# Design review: an antibody Fv against a bacterial response regulator

The target is a bacterial response regulator, possibly a single domain of the full protein.

Target sequence: MGRAHPIRYRDAVSKKPPLIAVVDDDAFVRKALERLIGSAGLSVESFGSGAEFLRSADDHQPDCVVLDLHMPDMSGFEVQSRLARAHPCVPVVVITGHDTPESRSRSLGGGAKSYLCKPIDDETLLKAIDAAIVH

Starting Fv: VH: EVQLVQSGAEVKKPGSSVKVSCKASGGTFSKYAISWVRQAPGQGLEWMGVILPFAGFSDYAQKFQGRVTITADESTSTAYMELSSLRSEDTAVYYCARGRSRIGDPGFAYWGQGTLVTVSS VL: NFMLTQPHSVSESPGKTVTISCTRSSGSIGRYGVQWYQQRPGSAPTTVIYRDDERPSGVPDRFSGSIDSSSNSASLTISGLKTEDEADYYCQSYESNPAERVFGGGTKLTVL

Backbone model:
């Protein structure tokens, strides 16, 4: 028996589980996050690039995005900036494999709800997502 | 404590297959990725592939694509690596290895003791 | 794919400091990070450095890791060298597309 998980949103007042977007260019990370987030009763869509995510967000907005900072082509910083302009109410949980004071300050200053360093345990991530969705 | 215990040494003929096991204890098997790494005599370490039992996902290094199959049995907390069409250059010690964490762990914190596979006629 | 290049061997006297380099051929070493493993003869590898500079529990603080972005390289530094440090040392990194993990060729450390 593990520690208690956040309440399963499928069983809450809403009849539709919150949609979590996962943006990370590492296929291992995407698969792990899809499984973890889905096991908590949340809907999940994952994206290998920031550009693909932003196009999807324009079509249907997620309730929270788990966003890797250091990706090829479009960085998570650029994704965060564009998301803040186009979809300002979408909370962002930042994850990174390369933590620096500059990255932390830039992400949090840009409005990220949480800043987490890889590798991340499942309880820490699920708590961050739960906190972000609730406010 | 996490322990990875591997099956014993094997001697194989060229053209055959080998299946090495790796039993995990001291933790939750299904929640962690298990990689396989080999080392030919006098040579360096070489990553072969990974299984993510919790995600139902396996993937392999390009060099081994088509010859290696990595599987897991959650009921026995055991991962398996099968290498087919063996050649003499497949003679090596084969290790299983696991990271510290489930998400975003690029490295290995726990290693099996190794299994020597000798391919000779 | 990318390669990690290490010197084949290094040697140094007890009490002194040695540095083992690991140069990444493509992709930023700082973005992908580097792990370091120690392997004594006849034994499985053990981890001495995670994620560039993090030491696992039980690893002496005389082991340290660093990244130099300008040369796209990582370094393992062992100070206060002891005879028990004589081993092979491997750096390891990864690539996201395709998703692979790669080890350096290894460095044999001799303590004279």
């Amino acid at each position: 028996m593990g520690r208690a998980h956040p309440i399963r949103y499928r069983d809450a007042v809403s009849k539709k589980p919150p949609l979590i977007a996962v943006v990370d260019d590492d296929a291992f990370v995407r698969k792990a996050l899809e499984r973890l987030i889905g096991s908590a009763g949340l809907s999940v869509e994952s994206f290998g690039s920031g550009a693909e995510f932003l196009r999807s967000a324009d079509d249907h907005q997620p309730d929270c995005v788990v966003l890797d900072l250091h990706m090829p082509d479009m960085s998570g910083f650029e994704v965060q900036s564009r998301l803040a302009r186009a979809h300002p109410c979408v909370p962002v949980v930042v994850i990174t494999g390369h933590d620096t004071p500059e990255s932390r300050s830039r992400s949090l200053g840009g409005g990220a709800k949480s800043y987490l360093c890889k590798p991340i345990d499942d309880e820490t991530l699920l708590k961050a997502i739960d906190a972000a969705i609730v406010h | 404590e996490v322990q990875l215990v591997q099956s014993g040494a094997e001697v194989k003929k060229p053209g055959s297959s080998v299946k090495v096991s790796c039993k995990a204890s001291g933790g939750t098997f299904s929640k962690y990725a298990i990689s396989w790494v080999r080392q030919a005599p006098g040579q360096g370490l070489e990553w072969m592939g990974v299984i993510l039992p919790f995600a139902g996902f396996s993937d392999y290094a390009q060099k081994f694509q088509g010859r290696v199959t990595i599987t897991a049995d959650e009921s026995t907390s055991t991962a398996y690596m099968e290498l087919s069409s063996l050649r003499s250059e497949d003679t090596a010690v084969y290790y299983c290895a696991r990271g510290r964490s489930r998400i975003g762990d690029p490295g290995f914190a726990y290693w099996g003791q190794g299994t020597l596979v000798t391919v000779s006629s | 794919n990318f390669m990690l290049t290490q010197p084949h061997s290094v040697s140094e006297s007890p009490g002194k400091t040695v540095t083992i380099s690991c140069t990444r051929s493509s992709g930023s070493i700082g973005r992908y990070g580097v792990q370091w493993y120690q392997q004594r003869p006849g034994s499985a590898p053990t981890t001495v450095i995670y994620r560039d500079d993090e030491r696992p529990s039980g690893v002496p603080d005389r082991f340290s890791g660093s990244i130099d972005s300008s040369s796209n390289s990582a370094s393992l530094t062992i100070s206060g060298l002891k005879t028990e440090d004589e081993a092979d040392y491997y750096c390891q990194s990864y690539e996201s597309n395709p998703a692979e993990r790669v080890f350096g060729g290894g460095t044999k450390l001799t303590v004279l």

The site combines a helix, bearing F28, K31, A32, L33 and R35, with neighbouring loops that include acidic D25 and D26, H70, H98 and the stretch around P119. Broadly, the heavy chain covers the helix and the light chain faces the polar loops, with both reaching P119.

Numbering is sequential along each chain and follows no antibody scheme. Antibody residues are labelled heavy-chain or light-chain, and the parent is the best design so far. Every structure and change in binding described here is computed, not measured.

## 1. Light-chain G30Q/Y94K

In the starting Fv, light-chain G30 in CDR-L1 makes a backbone hydrogen bond to target H98, and light-chain Y94 in CDR-L3 rests against target D26. The pair of swaps is predicted to weaken binding, so the parent stays. The variant has no reliable modelled placement, and neither swap can be singled out.

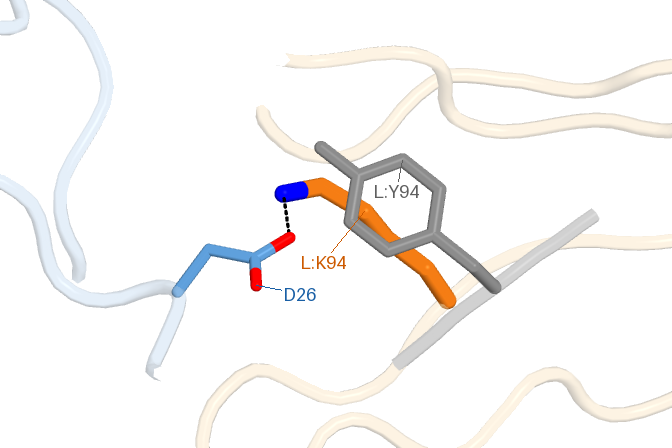
Light-chain Y94K is shown beside target D26, with the old side chain gray, the new one orange and the target blue. In every panel, a dashed line is a polar contact in that particular model; the text follows the consensus of the predictions, so the two can differ.

## 2. Light-chain R31F/S96R

Light-chain R31 in CDR-L1 lies against target H70 and hydrogen-bonds to its backbone. Light-chain S96 in CDR-L3 hydrogen-bonds to target D25 and touches D26. With both swapped, the Fv is expected to bind more loosely, and the parent stands. No dependable pose emerges, although losing two polar contacts is a plausible cause.

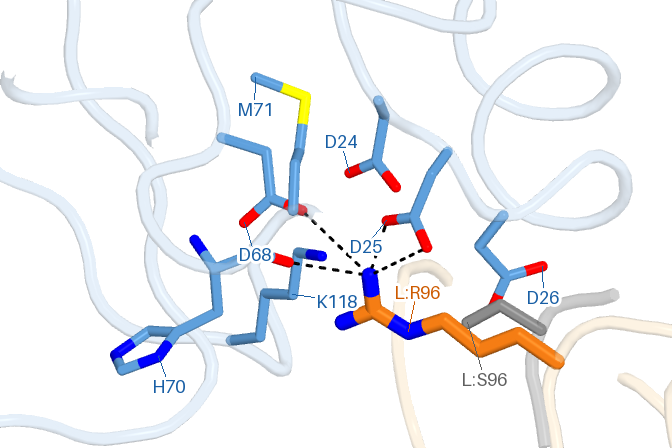
Light-chain S96R is shown among target residues including D25, D26, D68 and H70.

## 3. Light-chain Y94S

Serine replaces the light-chain ring that rests on target D26. Predicted binding moves downward, and the swap is dropped. The complex is too uncertain to interpret, but a short side chain apparently cannot stand in for tyrosine, even with a hydroxyl.

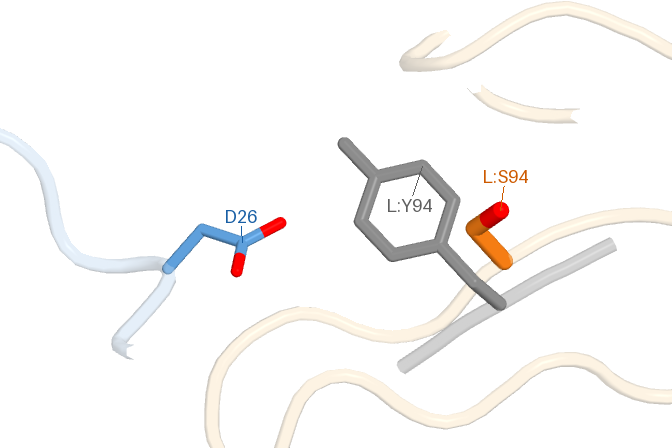
Light-chain Y94S is shown beside target D26.

## 4. Heavy-chain S101A / light-chain A99S

Heavy-chain S101 in CDR-H3 contacts target P119, while light-chain A99 in CDR-L3 contacts target F28. This variant is expected to bind more tightly and becomes the parent.

Heavy-chain A101 still meets P119, whereas light-chain S99 has no lasting contact. Heavy-chain A33 and L52 pick up target F28 and A32, respectively. Heavy-chain D59 leaves F28, and light-chain S96 loses its packing against target D25. A small reseating on the helix may explain the gain, which cannot be assigned to either swap.

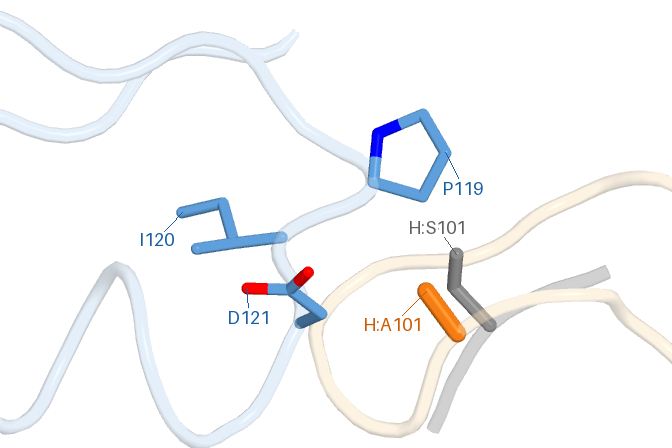
Heavy-chain S101A is shown with target P119, I120 and D121.

## 5. Light-chain Y32D

Light-chain Y32 in CDR-L1 only grazes target D25 and G97. Aspartate here reduces predicted binding and is not kept. It retains a faint contact with G97, and light-chain S99 gains a hydrogen bond to target D26. Placing negative charge near the acidic loop, or removing the ring, probably outweighs that bond.

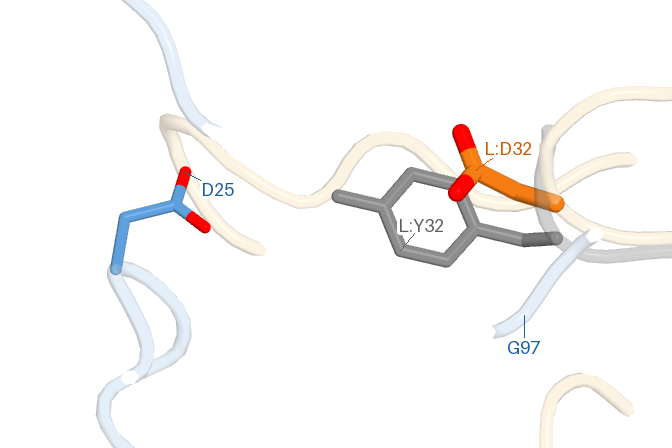
Light-chain Y32D is shown with target D25 and G97.

## 6. Heavy-chain F54I / light-chain N97F

Heavy-chain F54 in CDR-H2 lies across target A32 and R35, with a backbone hydrogen bond to R35. Light-chain N97 in CDR-L3 brushes target D25. Together the swaps are predicted to weaken binding greatly, so the parent stays.

Heavy-chain I54 scarcely reaches R35, and light-chain F97 finds no stable partner, though heavy-chain F57 gains target A27. Lost aromatic packing and hydrogen bonding on the helix are likely costs, but the light-chain swap may also contribute.

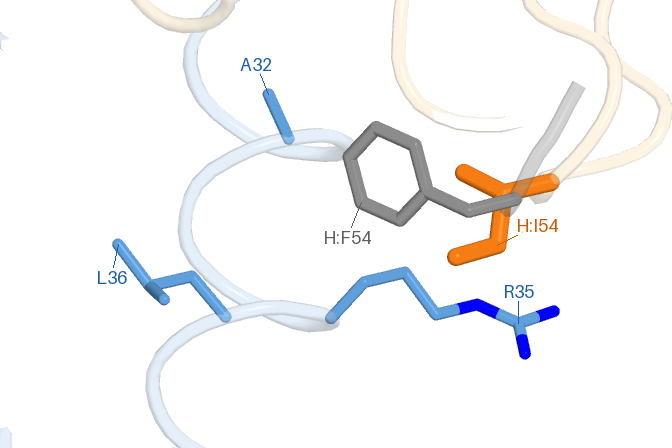
Heavy-chain F54I is shown with target A32, R35 and L36.

## 7. Heavy-chain F57Y

Heavy-chain F57 in CDR-H2 sits against target F28 and K31. With tyrosine, the modelled Fv binds more tightly and becomes the parent. The ring keeps both contacts and adds target A27. The hydroxyl seems to extend its reach along the helix, with no new hydrogen bond evident.

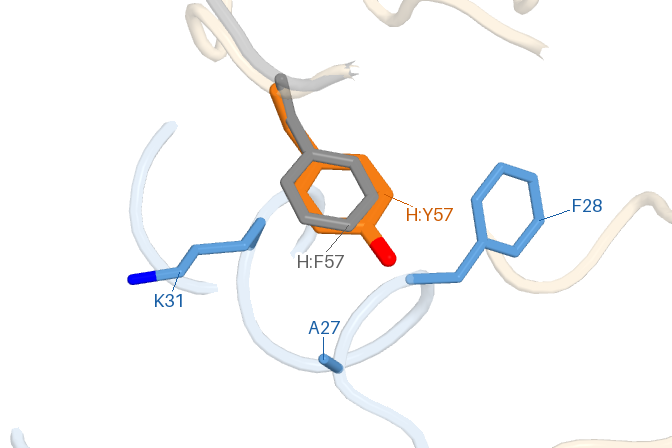
Heavy-chain F57Y is shown with target A27, F28 and K31.

## 8. Heavy-chain L52M / light-chain Y94F

Heavy-chain L52 in CDR-H2 touches target F28 and A32. In this parent, light-chain Y94 both contacts and hydrogen-bonds to target D26. The predicted direction for binding is downward, and neither swap is kept.

Light-chain F94 loses the bond and only skims D26, while heavy-chain M52 keeps F28 alone. Packing shifts elsewhere too, with heavy-chain Y57 losing target A27. The missing hydroxyl is a reasonable suspect, though this pair does not isolate it.

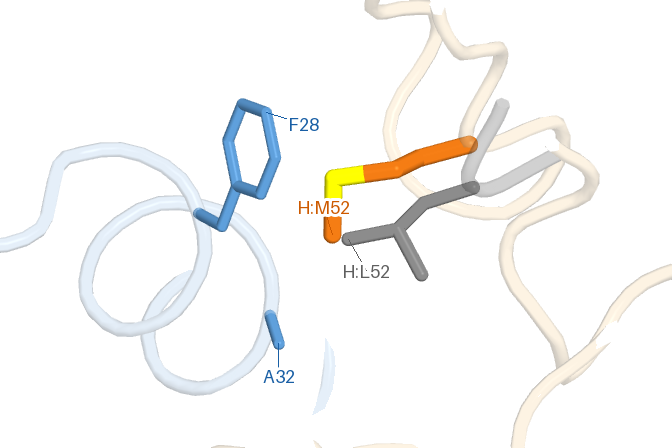
Heavy-chain L52M is shown with target F28 and A32.

## 9. Heavy-chain P106A

Heavy-chain P106 in CDR-H3 makes only glancing contact with target F28. The alanine variant is expected to bind about as well as the parent, which is retained. Alanine makes no persistent contact, suggesting that the proline adds little to the interface.

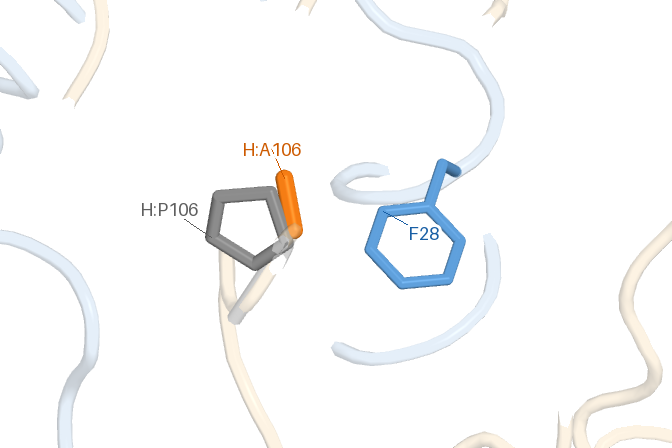
Heavy-chain P106A is shown near target F28.

## 10. Light-chain Y94F

This swap removes only the hydroxyl from the light-chain tyrosine that hydrogen-bonds to target D26. It sharply reduces predicted binding, and the parent stays. No trustworthy pose remains. Alongside the serine result, this suggests that the position needs both the hydroxyl and the ring that positions it. The contacts do not explain why the loss is milder in variant 8.

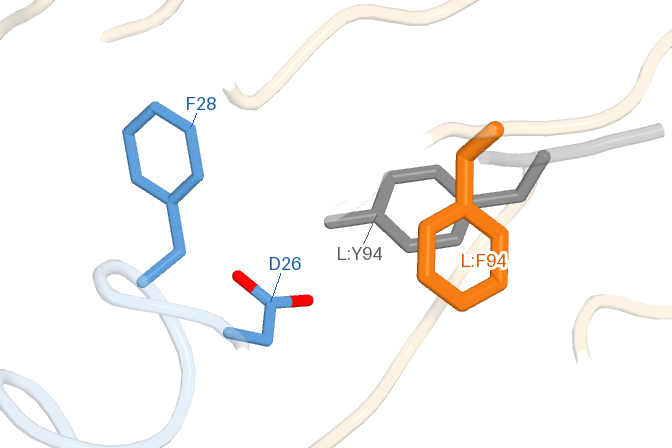
Light-chain Y94F is shown with target D26 and F28.

## 11. Heavy-chain R102K

Heavy-chain R102 in CDR-H3 contacts target L36 and forms a salt bridge with target D122. Lysine is predicted to strengthen binding and is carried forward.

The salt bridge moves to target D121, and the lysine lies along target P119, I120 and D121. Heavy-chain I103 gains target A32, while heavy-chain A101 loses P119. The slimmer side chain probably fits this loop better while preserving the positive charge.

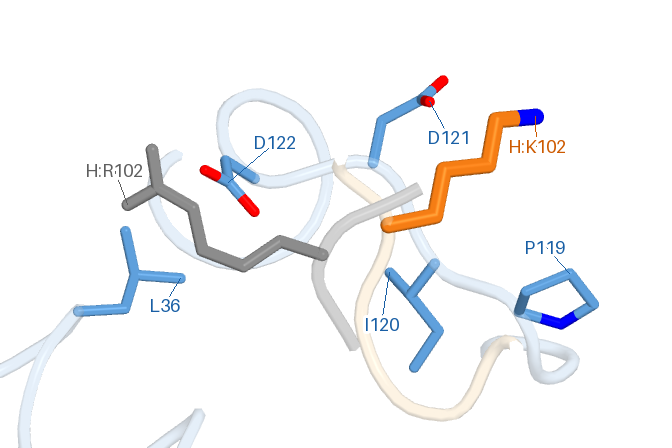
Heavy-chain R102K is shown with target L36 and P119 through D122.

## 12. Light-chain R31L/N97K

In the new parent, light-chain R31 forms salt bridges with target D25 and D68. It also touches target H70 and H98 and hydrogen-bonds to their backbones. Light-chain N97 hydrogen-bonds to D25. With both swapped, the Fv is expected to bind far more loosely, so the parent stands.

Light-chain L31 meets target H70, M71 and P72, and light-chain K97 merely brushes target G48 and D73. Heavy-chain K102 also loses its salt bridge. Removing the polar anchors appears to shift the whole Fv.

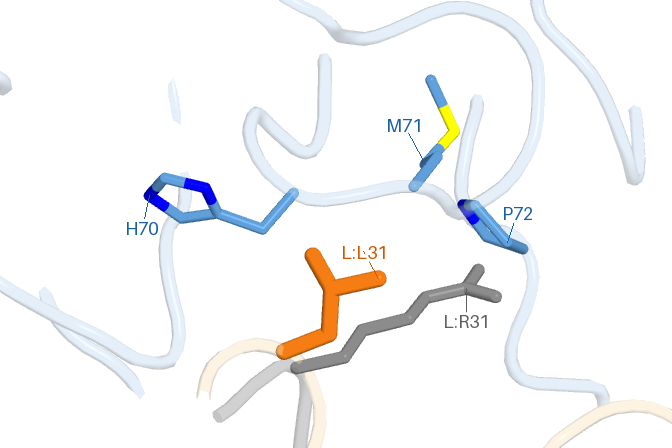
Light-chain R31L is shown with target H70, M71 and P72, with the old binder laid onto the new pose.

## 13. Light-chain R31S

This time the light-chain arginine bridging target D25 and D68 is swapped alone. Predicted binding falls steeply, and the swap is dropped. Serine only grazes target G97 and H98, and a new contact between heavy-chain V50 and target F28 does not compensate. Arginine's reach and charge likely matter, consistent with the phenylalanine and leucine variants.

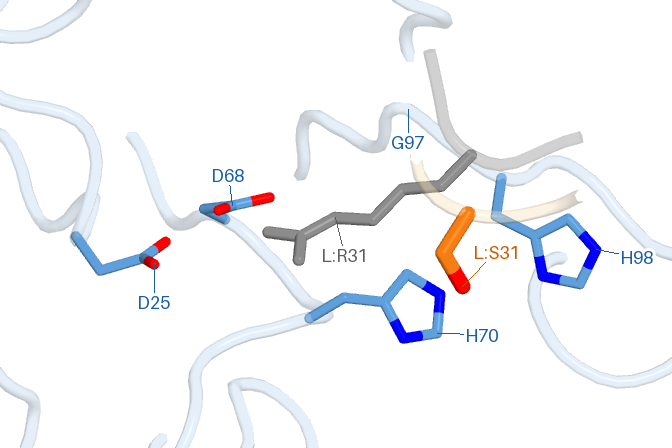
Light-chain R31S is shown with target D25, D68, H70, G97 and H98.

## 14. Heavy-chain L52M

Heavy-chain L52 now contacts target A32. The methionine variant is expected to bind much as the parent does, and the parent is kept. Methionine meets target F28 instead, apparently an even trade of hydrophobic contacts. This points to light-chain Y94F as the main liability in variant 8, although the parents differ.

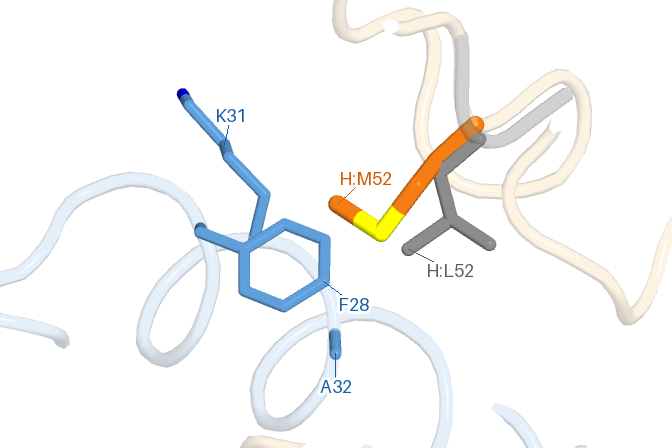
Heavy-chain L52M is shown with target F28, K31 and A32.

## The resulting design

The best design is variant 11, carrying heavy-chain F57Y/S101A/R102K and light-chain A99S. Its predicted binding is far better than that of the starting Fv, though confidence in the modelled interface is moderate.

Final Fv: VH: EVQLVQSGAEVKKPGSSVKVSCKASGGTFSKYAISWVRQAPGQGLEWMGVILPFAGYSDYAQKFQGRVTITADESTSTAYMELSSLRSEDTAVYYCARGRAKIGDPGFAYWGQGTLVTVSS VL: NFMLTQPHSVSESPGKTVTISCTRSSGSIGRYGVQWYQQRPGSAPTTVIYRDDERPSGVPDRFSGSIDSSSNSASLTISGLKTEDEADYYCQSYESNPSERVFGGGTKLTVL

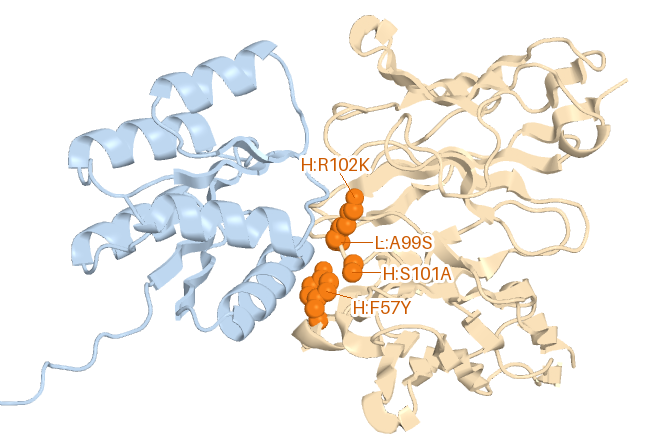
The final complex is shown with the target pale blue, the binder pale orange and the side chains that differ from the start as orange spheres.

## What this target wants

At the acidic loops, the predictions favor specific polar partners: arginine at light-chain 31 for target D25 and D68, and tyrosine at light-chain 94 for target D26. Single swaps support both. Light-chain S96 and N97 add hydrogen bonds to D25, but are tested only in pairs.

On the helix, they favor aromatic and hydrophobic packing, with tyrosine at heavy-chain 57 and probably phenylalanine at heavy-chain 54. Heavy-chain I103 links the helix to the backbone of target I120, though it is untested. Beside it, lysine is preferred to arginine at heavy-chain 102, pairing with target D121. Heavy-chain A101 and light-chain S99 are favored as a pair, while heavy-chain 52 tolerates methionine and heavy-chain 106 tolerates alanine.

The predictions argue against uncharged replacements at light-chain 31, removing either the ring or the hydroxyl at light-chain 94, and placing aspartate at light-chain 32 near the target's acidic loop.